# Shaping a minibinder against a Rieske domain protein

The target is a Rieske domain-containing protein from the TACK group.

Target sequence: MWKRVSILVKVFERRNSVITWVDNKPILVVKYGDNYYGMLAICAHMGCALLTDTNGYVATCPAHLAKYDVRTGEMIEKPQVRPDVKCEYADVKAPLPTYKVRVTQDGFLEIDV

Starting minibinder: NPEIENEAIDIFLKLSELQNAAKLGMTIDFTEFDRLADELMVLAKDDPVIMRELEKMRRAVEELKNQ

Co-folded model of the target and the binder:
């Protein structure tokens, strides 16, 4: 189901990614080339962090430095540190869910969740 | 004016982040939300799309304040 989010597509003129919540799930949206990619923004390693750091189609967990391909949800680099404590989203596993993204006629994002 | 447009886009994103945090049950600074919303109303007063979305967002946040 396509859901409208309160994110202007023009944010991508000066950033390559944004995180927004749809149905209480944090979704990372990345612009790469002419396409927009959506992926669950929860690091699959212990669920301790949101995937806030992006370069191209690669998202890096800021807590443990695991890396994901946002186009597929696949972990492409393993985490470097294991935390002592499980976090709220500890049951999240790679490959992370991906979501189709489109731009509305009035310049907002929609995400197919 | 690109500088004003960029500022409006940045403020709208900040407001959206605050709204999302509030919807997740996090404590947010509602005074900061209202200050940024008032600033955006000035910057984007001639943009009916942004103004309509801002109005929806303000209403939604007001409901969260009363919970």
């Amino acid at each position: 189901m396509w859901k409208r989010v309160s994110i202007l597509v023009k944010v991508f003129e000066r950033r390559n990614s944004v995180i927004t919540w749809v149905d209480n799930k944090p979704i990372l949206v990345v612009k790469y080339g002419d396409n927009y990619y959506g992926m669950l923004a929860i690091c699959a390693h212990m669920g301790c962090a949101l995937l806030t750091d992006t370069n191209g189609y690669v998202a890096t967990c800021p807590a443990h430095l695991a890396k994901y391909d946002v186009r597929t949800g696949e972990m492409i680099e393993k985490p470097q540190v294991r935390p002592d404590v499980k976090c709220e989203y500890a049951d999240v596993k790679a490959p992370l869910p991906t979501y189709k993204v489109r731009v509305t006629q009035d310049g907002f994002l929609e995400i197919d969740v | 004016n690109p500088e004003i447009e960029n500022e409006a886009i940045d403020i709208f994103l900040k407001l959206s982040e605050l709204q999302n945090a509030a919807k997740l049950g996090m404590t947010i600074d509602f005074t900061e939300f209202d200050r940024l919303a008032d600033e955006l109303m000035v910057l984007a007063k001639d943009d009916p799309v942004i103004m309509r979305e801002l109005e929806k967002m303000r209403r939604a946040v007001e409901e969260l304040k009363n919970q």

Nothing here is measured in a lab: every structure and every outcome is a computer prediction.

## The binder's first helix

How does K23Y fare against the target, compared with the starting design? It is predicted to fare far worse. The binder's K23, on helix 1, has no steady contact with the target, and with tyrosine there the binder cannot be placed with confidence. The contacts offer no explanation, and the lysine stays.

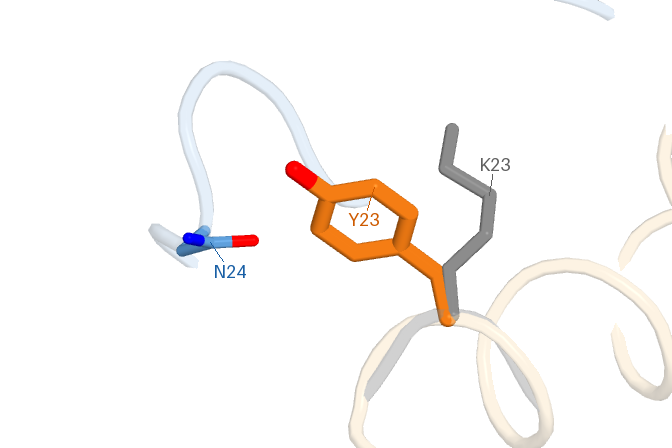
K23Y laid onto the earlier design's pose, with the old side chain in gray, the new one in orange and the target's N24 in blue. Each close-up shows one of several predicted models, with close polar atoms joined by dashes; the text goes by what most predictions agree on, which may be fewer bonds.

If D10K, L13F and M57Q go in together, is the complex more or less stable? Much less stable, by prediction. The binder's D10 forms a salt bridge with the target's R14, L13 rests against the target's V11, and M57, on helix 3, grazes the target's S6. The variant has no reliable pose. Putting a positive lysine beside an arginine is a plausible cause, but this step cannot separate the three substitutions.

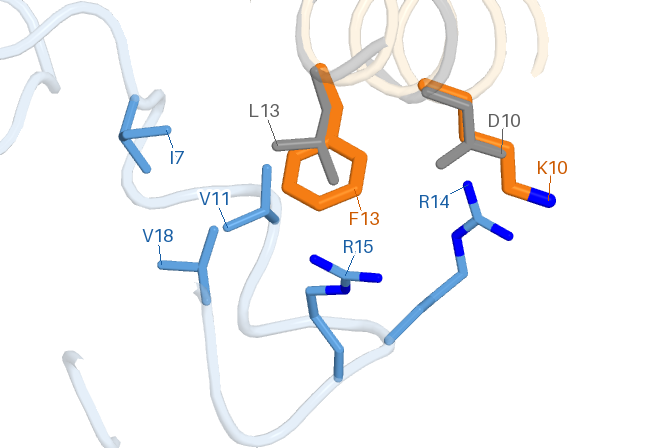
L13F and D10K laid onto the earlier pose, near the target's I7, V11, R14, R15 and V18.

Do N6D, F12E and V61I bring stronger binding? Yes, predicted binding is far stronger, and all three carry forward. D6 keeps the asparagine's hydrogen bond to the backbone of the target's R14 and adds a salt bridge to that residue. F12 lies against the target's S6, L8 and F108, whereas E12 lies along S6, I7 and L8 and hydrogen-bonds to the L8 backbone. Position 61 has no steady contact either way.

The pose also shifts. The binder's E5 gains packing with the target's L8 and K10, and I9 with L8. The binder's S16 loses its bond to the target's S6 backbone, while N20 and L24 lose their packing on the target's W21. The new polar contacts may drive the gain, but no single substitution can take the credit.

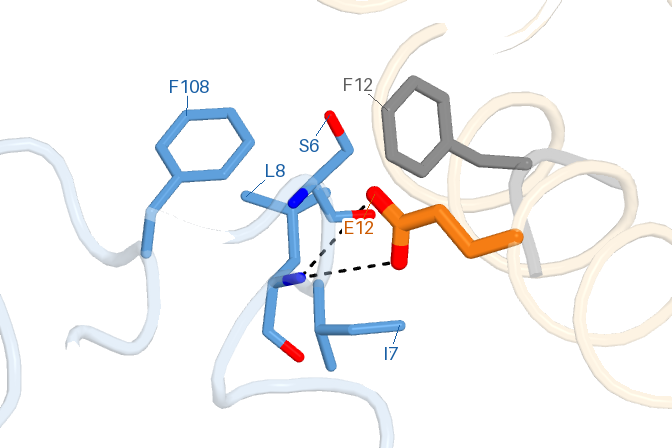
F12E beside the target's S6, I7, L8 and F108.

How does E12M compare with this new best design so far? It is expected to fare far worse, with no dependable pose. Methionine could offer packing along the target's S6, I7 and L8, but it has no carboxylate to accept a hydrogen bond from the L8 backbone. That bond probably helps anchor the shifted pose.

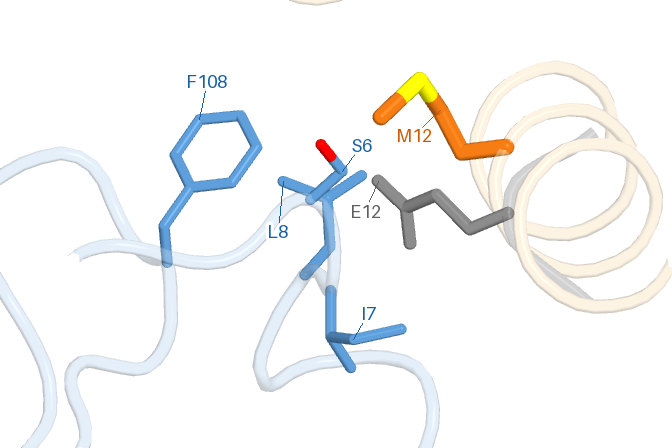
E12M with the target's S6, I7, L8 and F108.

## Helix 3 and the margins of the interface

Would K56A make the complex more or less stable? Less stable, in the prediction. The binder's K56 sits near the target's R4, another positive charge, while alanine only brushes the target's S6. Removing a repulsion sounds helpful, so the loss suggests that something else about lysine, perhaps its length, is useful here.

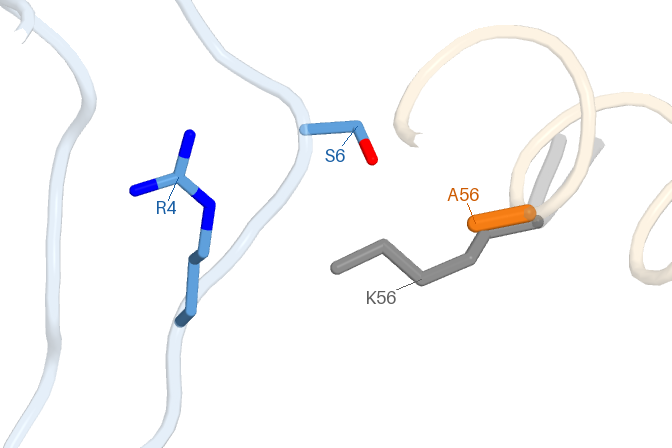
K56A near the target's R4 and S6.

Does E7R strengthen binding? Yes, stronger binding is predicted, and R7 joins the best design so far. Neither glutamate nor arginine at this helix 1 position touches the target steadily, so the contacts leave the gain unexplained.

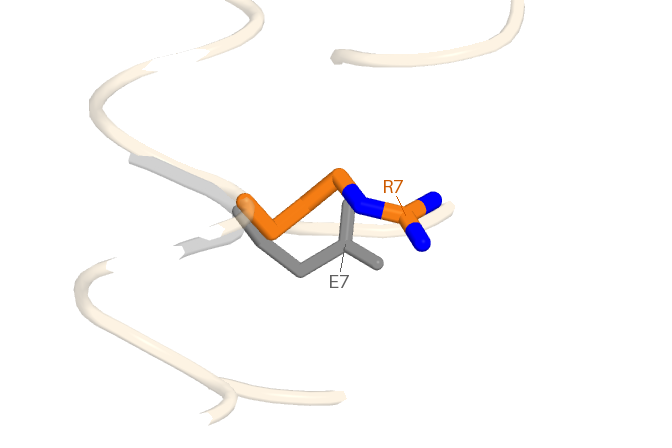
E7R, with no target residue close enough to be drawn.

## Around the target's W21 and S6

How does K23Y fare on the current design? It is predicted to fare better, and it is kept. By now the binder's K23 lies against the target's W21 and L50. Tyrosine retains both, reaches I42 and hydrogen-bonds to the backbone of G47. An aromatic ring with a polar tip seems well suited to a hydrophobic patch edged by free backbone groups. The same substitution does badly in the starting design, probably because it needs the shifted pose to reach this patch.

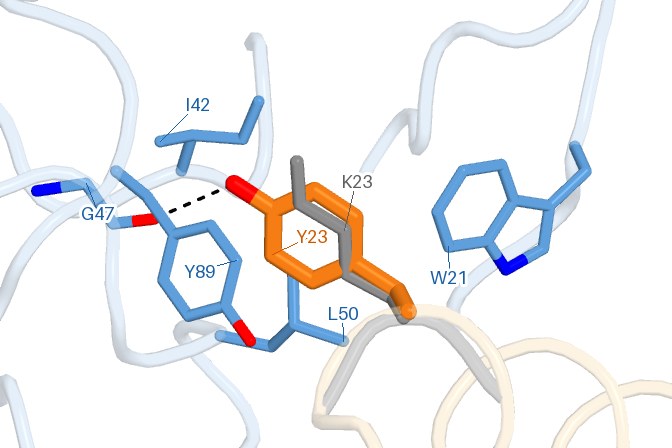
K23Y among the target's W21, I42, G47, L50 and Y89.

With M57K, is the complex more or less stable? The computed complex is far less stable. The binder's M57 packs against the target's S6, while lysine barely reaches S6 and W21. The binder's E12 loses both its packing and its backbone bond at the target's L8, bonding to S6 instead, and E5 loses its packing on the target's K10. New contacts from the binder's L24 to the target's A49, and from V49 to the target's R4, do not compensate. A charge here appears to unsettle the anchoring of helix 1.

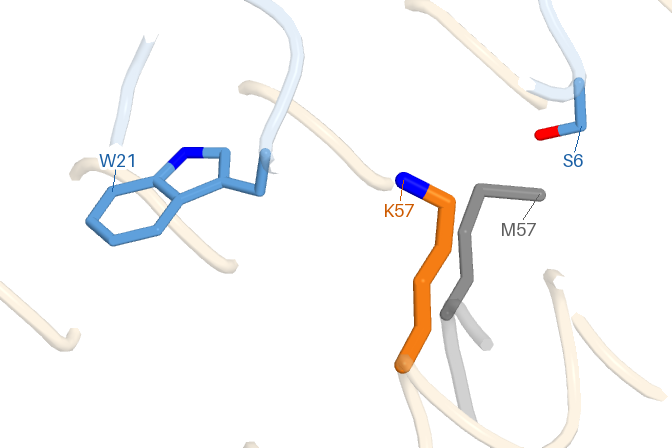
M57K near the target's S6 and W21, with the old binder laid onto the new pose.

Do E12A, Q19G and E53P bring stronger binding? No, predicted binding weakens sharply, and no convincing pose remains. The binder gives up three useful side chains: E12 with its bond to the target's L8, Q19 resting on the target's W21, and E53, which pairs with the target's R4, hydrogen-bonds to S6 and packs on S6 and F108. Glycine and proline also tend to destabilize helices. Any of these changes could contribute.

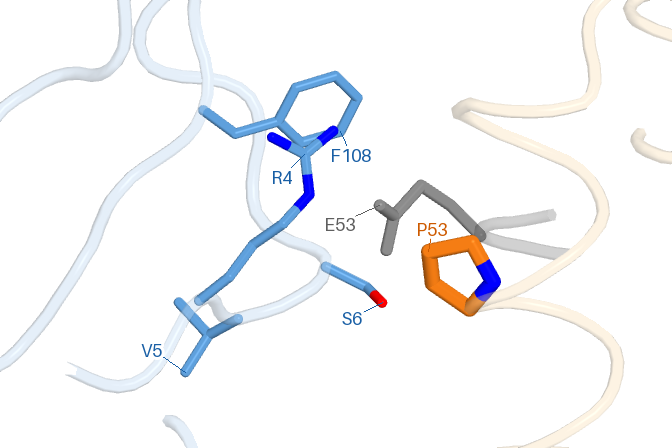
E53P laid onto the earlier pose, beside the target's R4, V5, S6 and F108.

How does E63A fare against the best design so far? About equally, the prediction says. This helix 3 position has no steady target contact with either side chain, which fits the lack of effect. The glutamate stays.

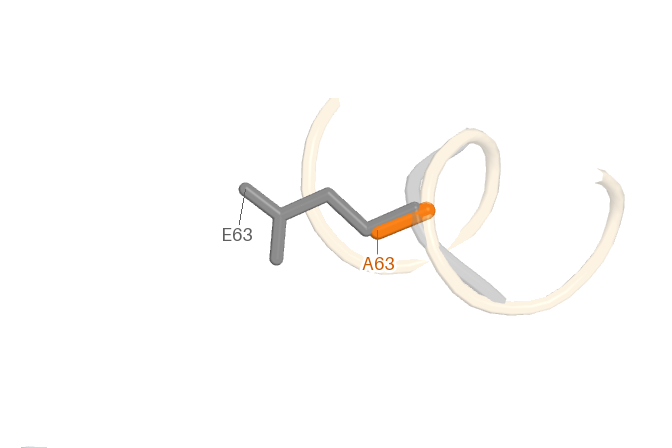
E63A, with no target residue near enough to show.

## The far end of helix 1

If S16M, Q19V and Y23F go in, is the complex more or less stable? It is modelled as far less stable, without a trustworthy pose. In the best design so far, S16 hydrogen-bonds to the backbone of the target's I19, Q19 packs on the target's W21, and Y23 bonds to the target's G47 backbone. All three replacements are nonpolar. Losing the two hydroxyl groups may matter, though their effects cannot be told apart from that of the valine.

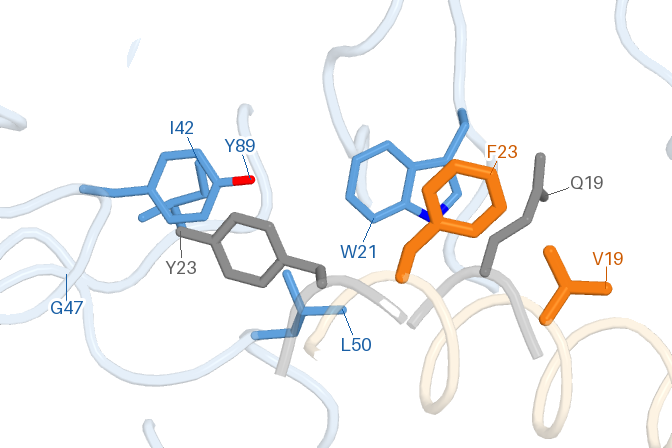
Y23F and Q19V with the target's W21, I42, G47, L50 and Y89.

Does Y23Q give stronger binding? No, binding is expected to weaken. Glutamine keeps contact with the target's W21 and picks up Y89, but loses I42, L50 and the bond to the G47 backbone. Being polar is apparently not enough, and tyrosine's broad ring and reach probably count too.

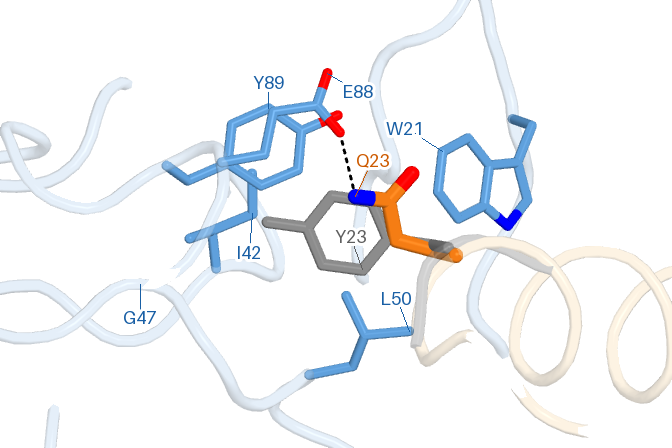
Y23Q among the target's W21, I42, G47, L50, E88 and Y89.

How do E5Q, S16Q and Y23H fare together? Worse, by prediction. Q5 still touches the target's L8 but loses the salt bridge and packing with K10. Q16 keeps the bond to the target's I19 backbone and adds packing on V18 and I19. H23 lies against the target's W21, L50 and Y89, losing I42 and bonding to the backbone of C48 in place of G47. The binder's E12 also loses its packing on L8. The missing salt bridge and the smaller ring are both plausible causes.

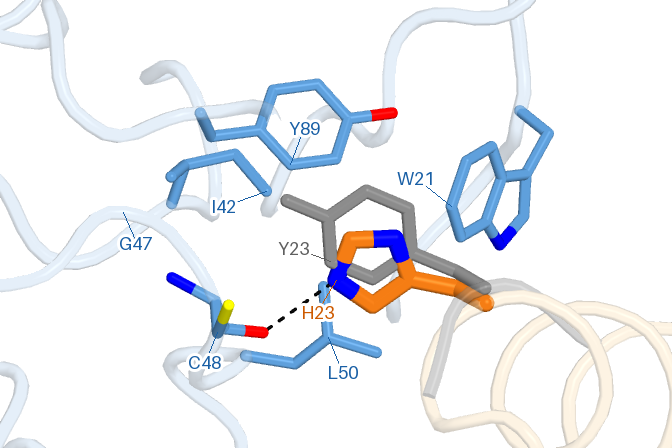
Y23H with the target's W21, I42, G47, C48, L50 and Y89.

Would N20V leave the complex more or less stable? About equally stable in the model, so N20 stays. The asparagine packs on the target's I19 and L50 and hydrogen-bonds to W21, while valine packs on all three. The binder's Y23 gains contact with the target's C48, and L24 loses the target's L50. Extra hydrophobic contact seems to roughly offset what is lost.

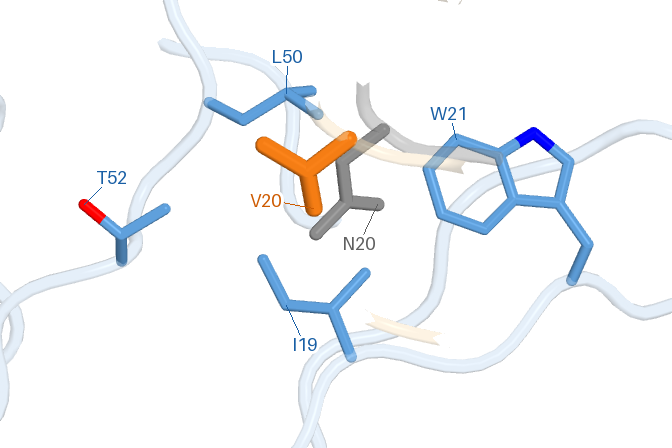
N20V beside the target's I19, W21, L50 and T52.

Does G25P strengthen binding? No, predicted binding is much weaker. Neither residue touches the target steadily from this loop just past helix 1. However, the binder's L24 loses the target's L50, R7 comes near the target's like-charged R14, and Y23 picks up the target's Y89. Glycine allows backbone angles that proline cannot adopt, so a distorted turn may be displacing the helix.

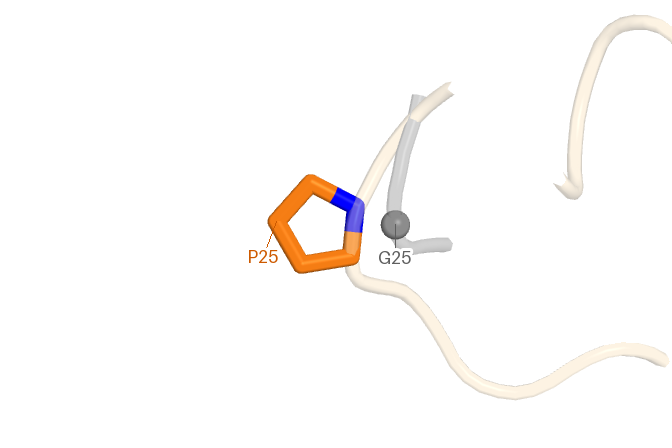
G25P, with no target residue close enough to appear.

## Along the target's N-terminal stretch

How does K56M compare with the best design so far? It is predicted to fare about equally, and is not adopted. Like alanine earlier, methionine removes the positive charge near the target's R4 and only grazes S6, yet it carries no clear cost. A long side chain may matter more than charge here, although the alanine was tested before E7R and K23Y went in.

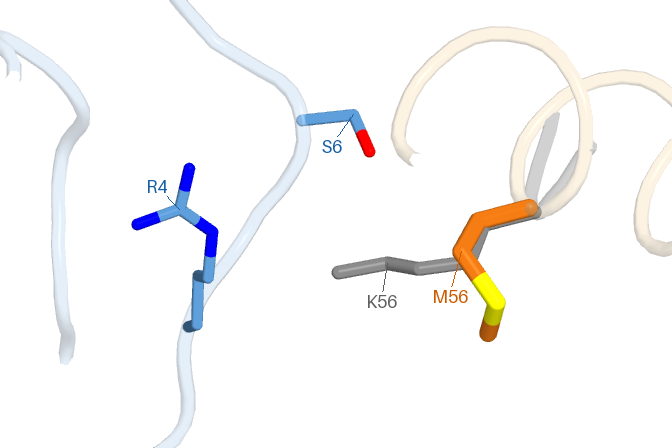
K56M near the target's R4 and S6.

With E12F, is the complex more or less stable? Far less stable, as computed, and the pose becomes uncertain. This restores the starting residue, which packs on the target's S6, L8 and F108 in the original arrangement. Like methionine, though, it cannot replace glutamate's bond to the L8 backbone, on which the current design seems to depend.

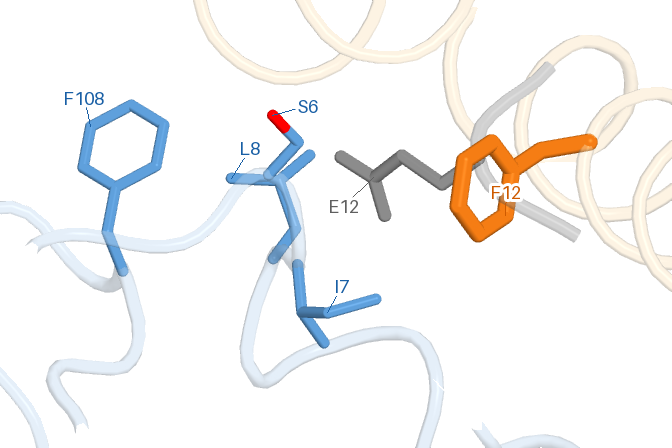
E12F with the target's S6, I7, L8 and F108.

Do E5S, D6E and I50Q bring stronger binding? No, the prediction is for much weaker binding. S5 hardly touches the target's K10, giving up the salt bridge and the packing on L8. E6 keeps a salt bridge with the target's R14, but loses the backbone bond and approaches the target's negative E13. Q50 packs on the target's F108, which isoleucine only grazes.

Elsewhere, the binder's I9, E12 and Y23 lose their contacts with the target's L8, S6 and G47, respectively. The binder's D47 nears the target's like-charged D106, and V49 gains the target's R4. A looser grip at the start of helix 1 is a reasonable reading, but no substitution is isolated.

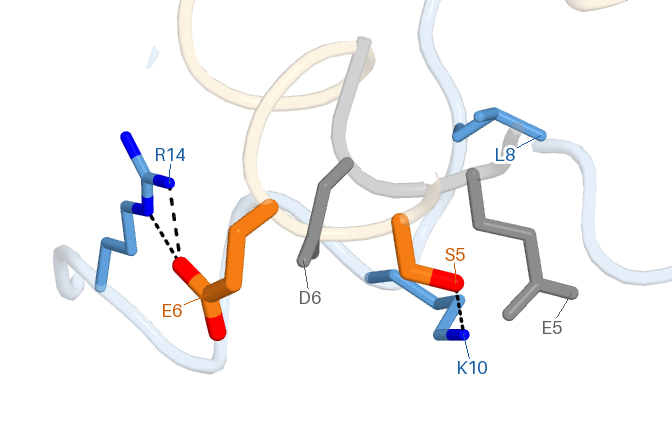
E5S and D6E beside the target's L8, K10 and R14.

## What this target wants

The best design overall carries N6D, E7R, F12E, K23Y and V61I. It is predicted to bind far better than the starting design, with a confidently modelled interface.

Final sequence: NPEIEDRAIDIELKLSELQNAAYLGMTIDFTEFDRLADELMVLAKDDPVIMRELEKMRRAIEELKNQ

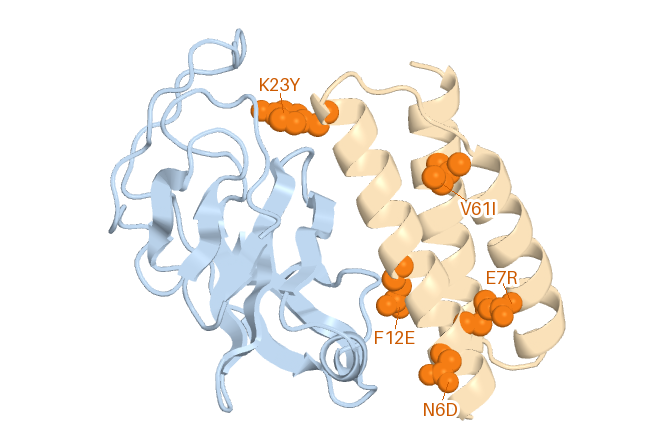
The whole final complex, with the target in pale blue, the binder in pale orange and the side chains that differ from the start as orange spheres.

The predictions favor a first helix that pairs acidic residues with the target's positive charges: E5 with K10, and D6 and D10 with R14. The binder's hydrophobic I9 and L13 cover the target's V11 and its neighbors. These positions are varied only in groups or not at all, so their individual importance is less certain.

The clearest preferences, in this pose, are for glutamate at binder position 12, bonding to the target's L8 backbone, and tyrosine at 23, filling the target's W21, I42 and L50 patch while bonding to G47. Between them, the binder's S16 bonds to the target's I19 backbone, Q19 rests on W21, and position 20 accepts asparagine or valine. On helix 3, the favored design has E53 paired with the target's R4, a long side chain at 56 and methionine at 57. Arginine at binder position 7 helps for reasons the contacts do not show.

The predictions argue against nonpolar residues at binder position 12, glutamine at 23, proline at 25, alanine at 56 and lysine at 57. They also suggest judging each side chain in its current pose, since the same tyrosine can harm one design and improve another.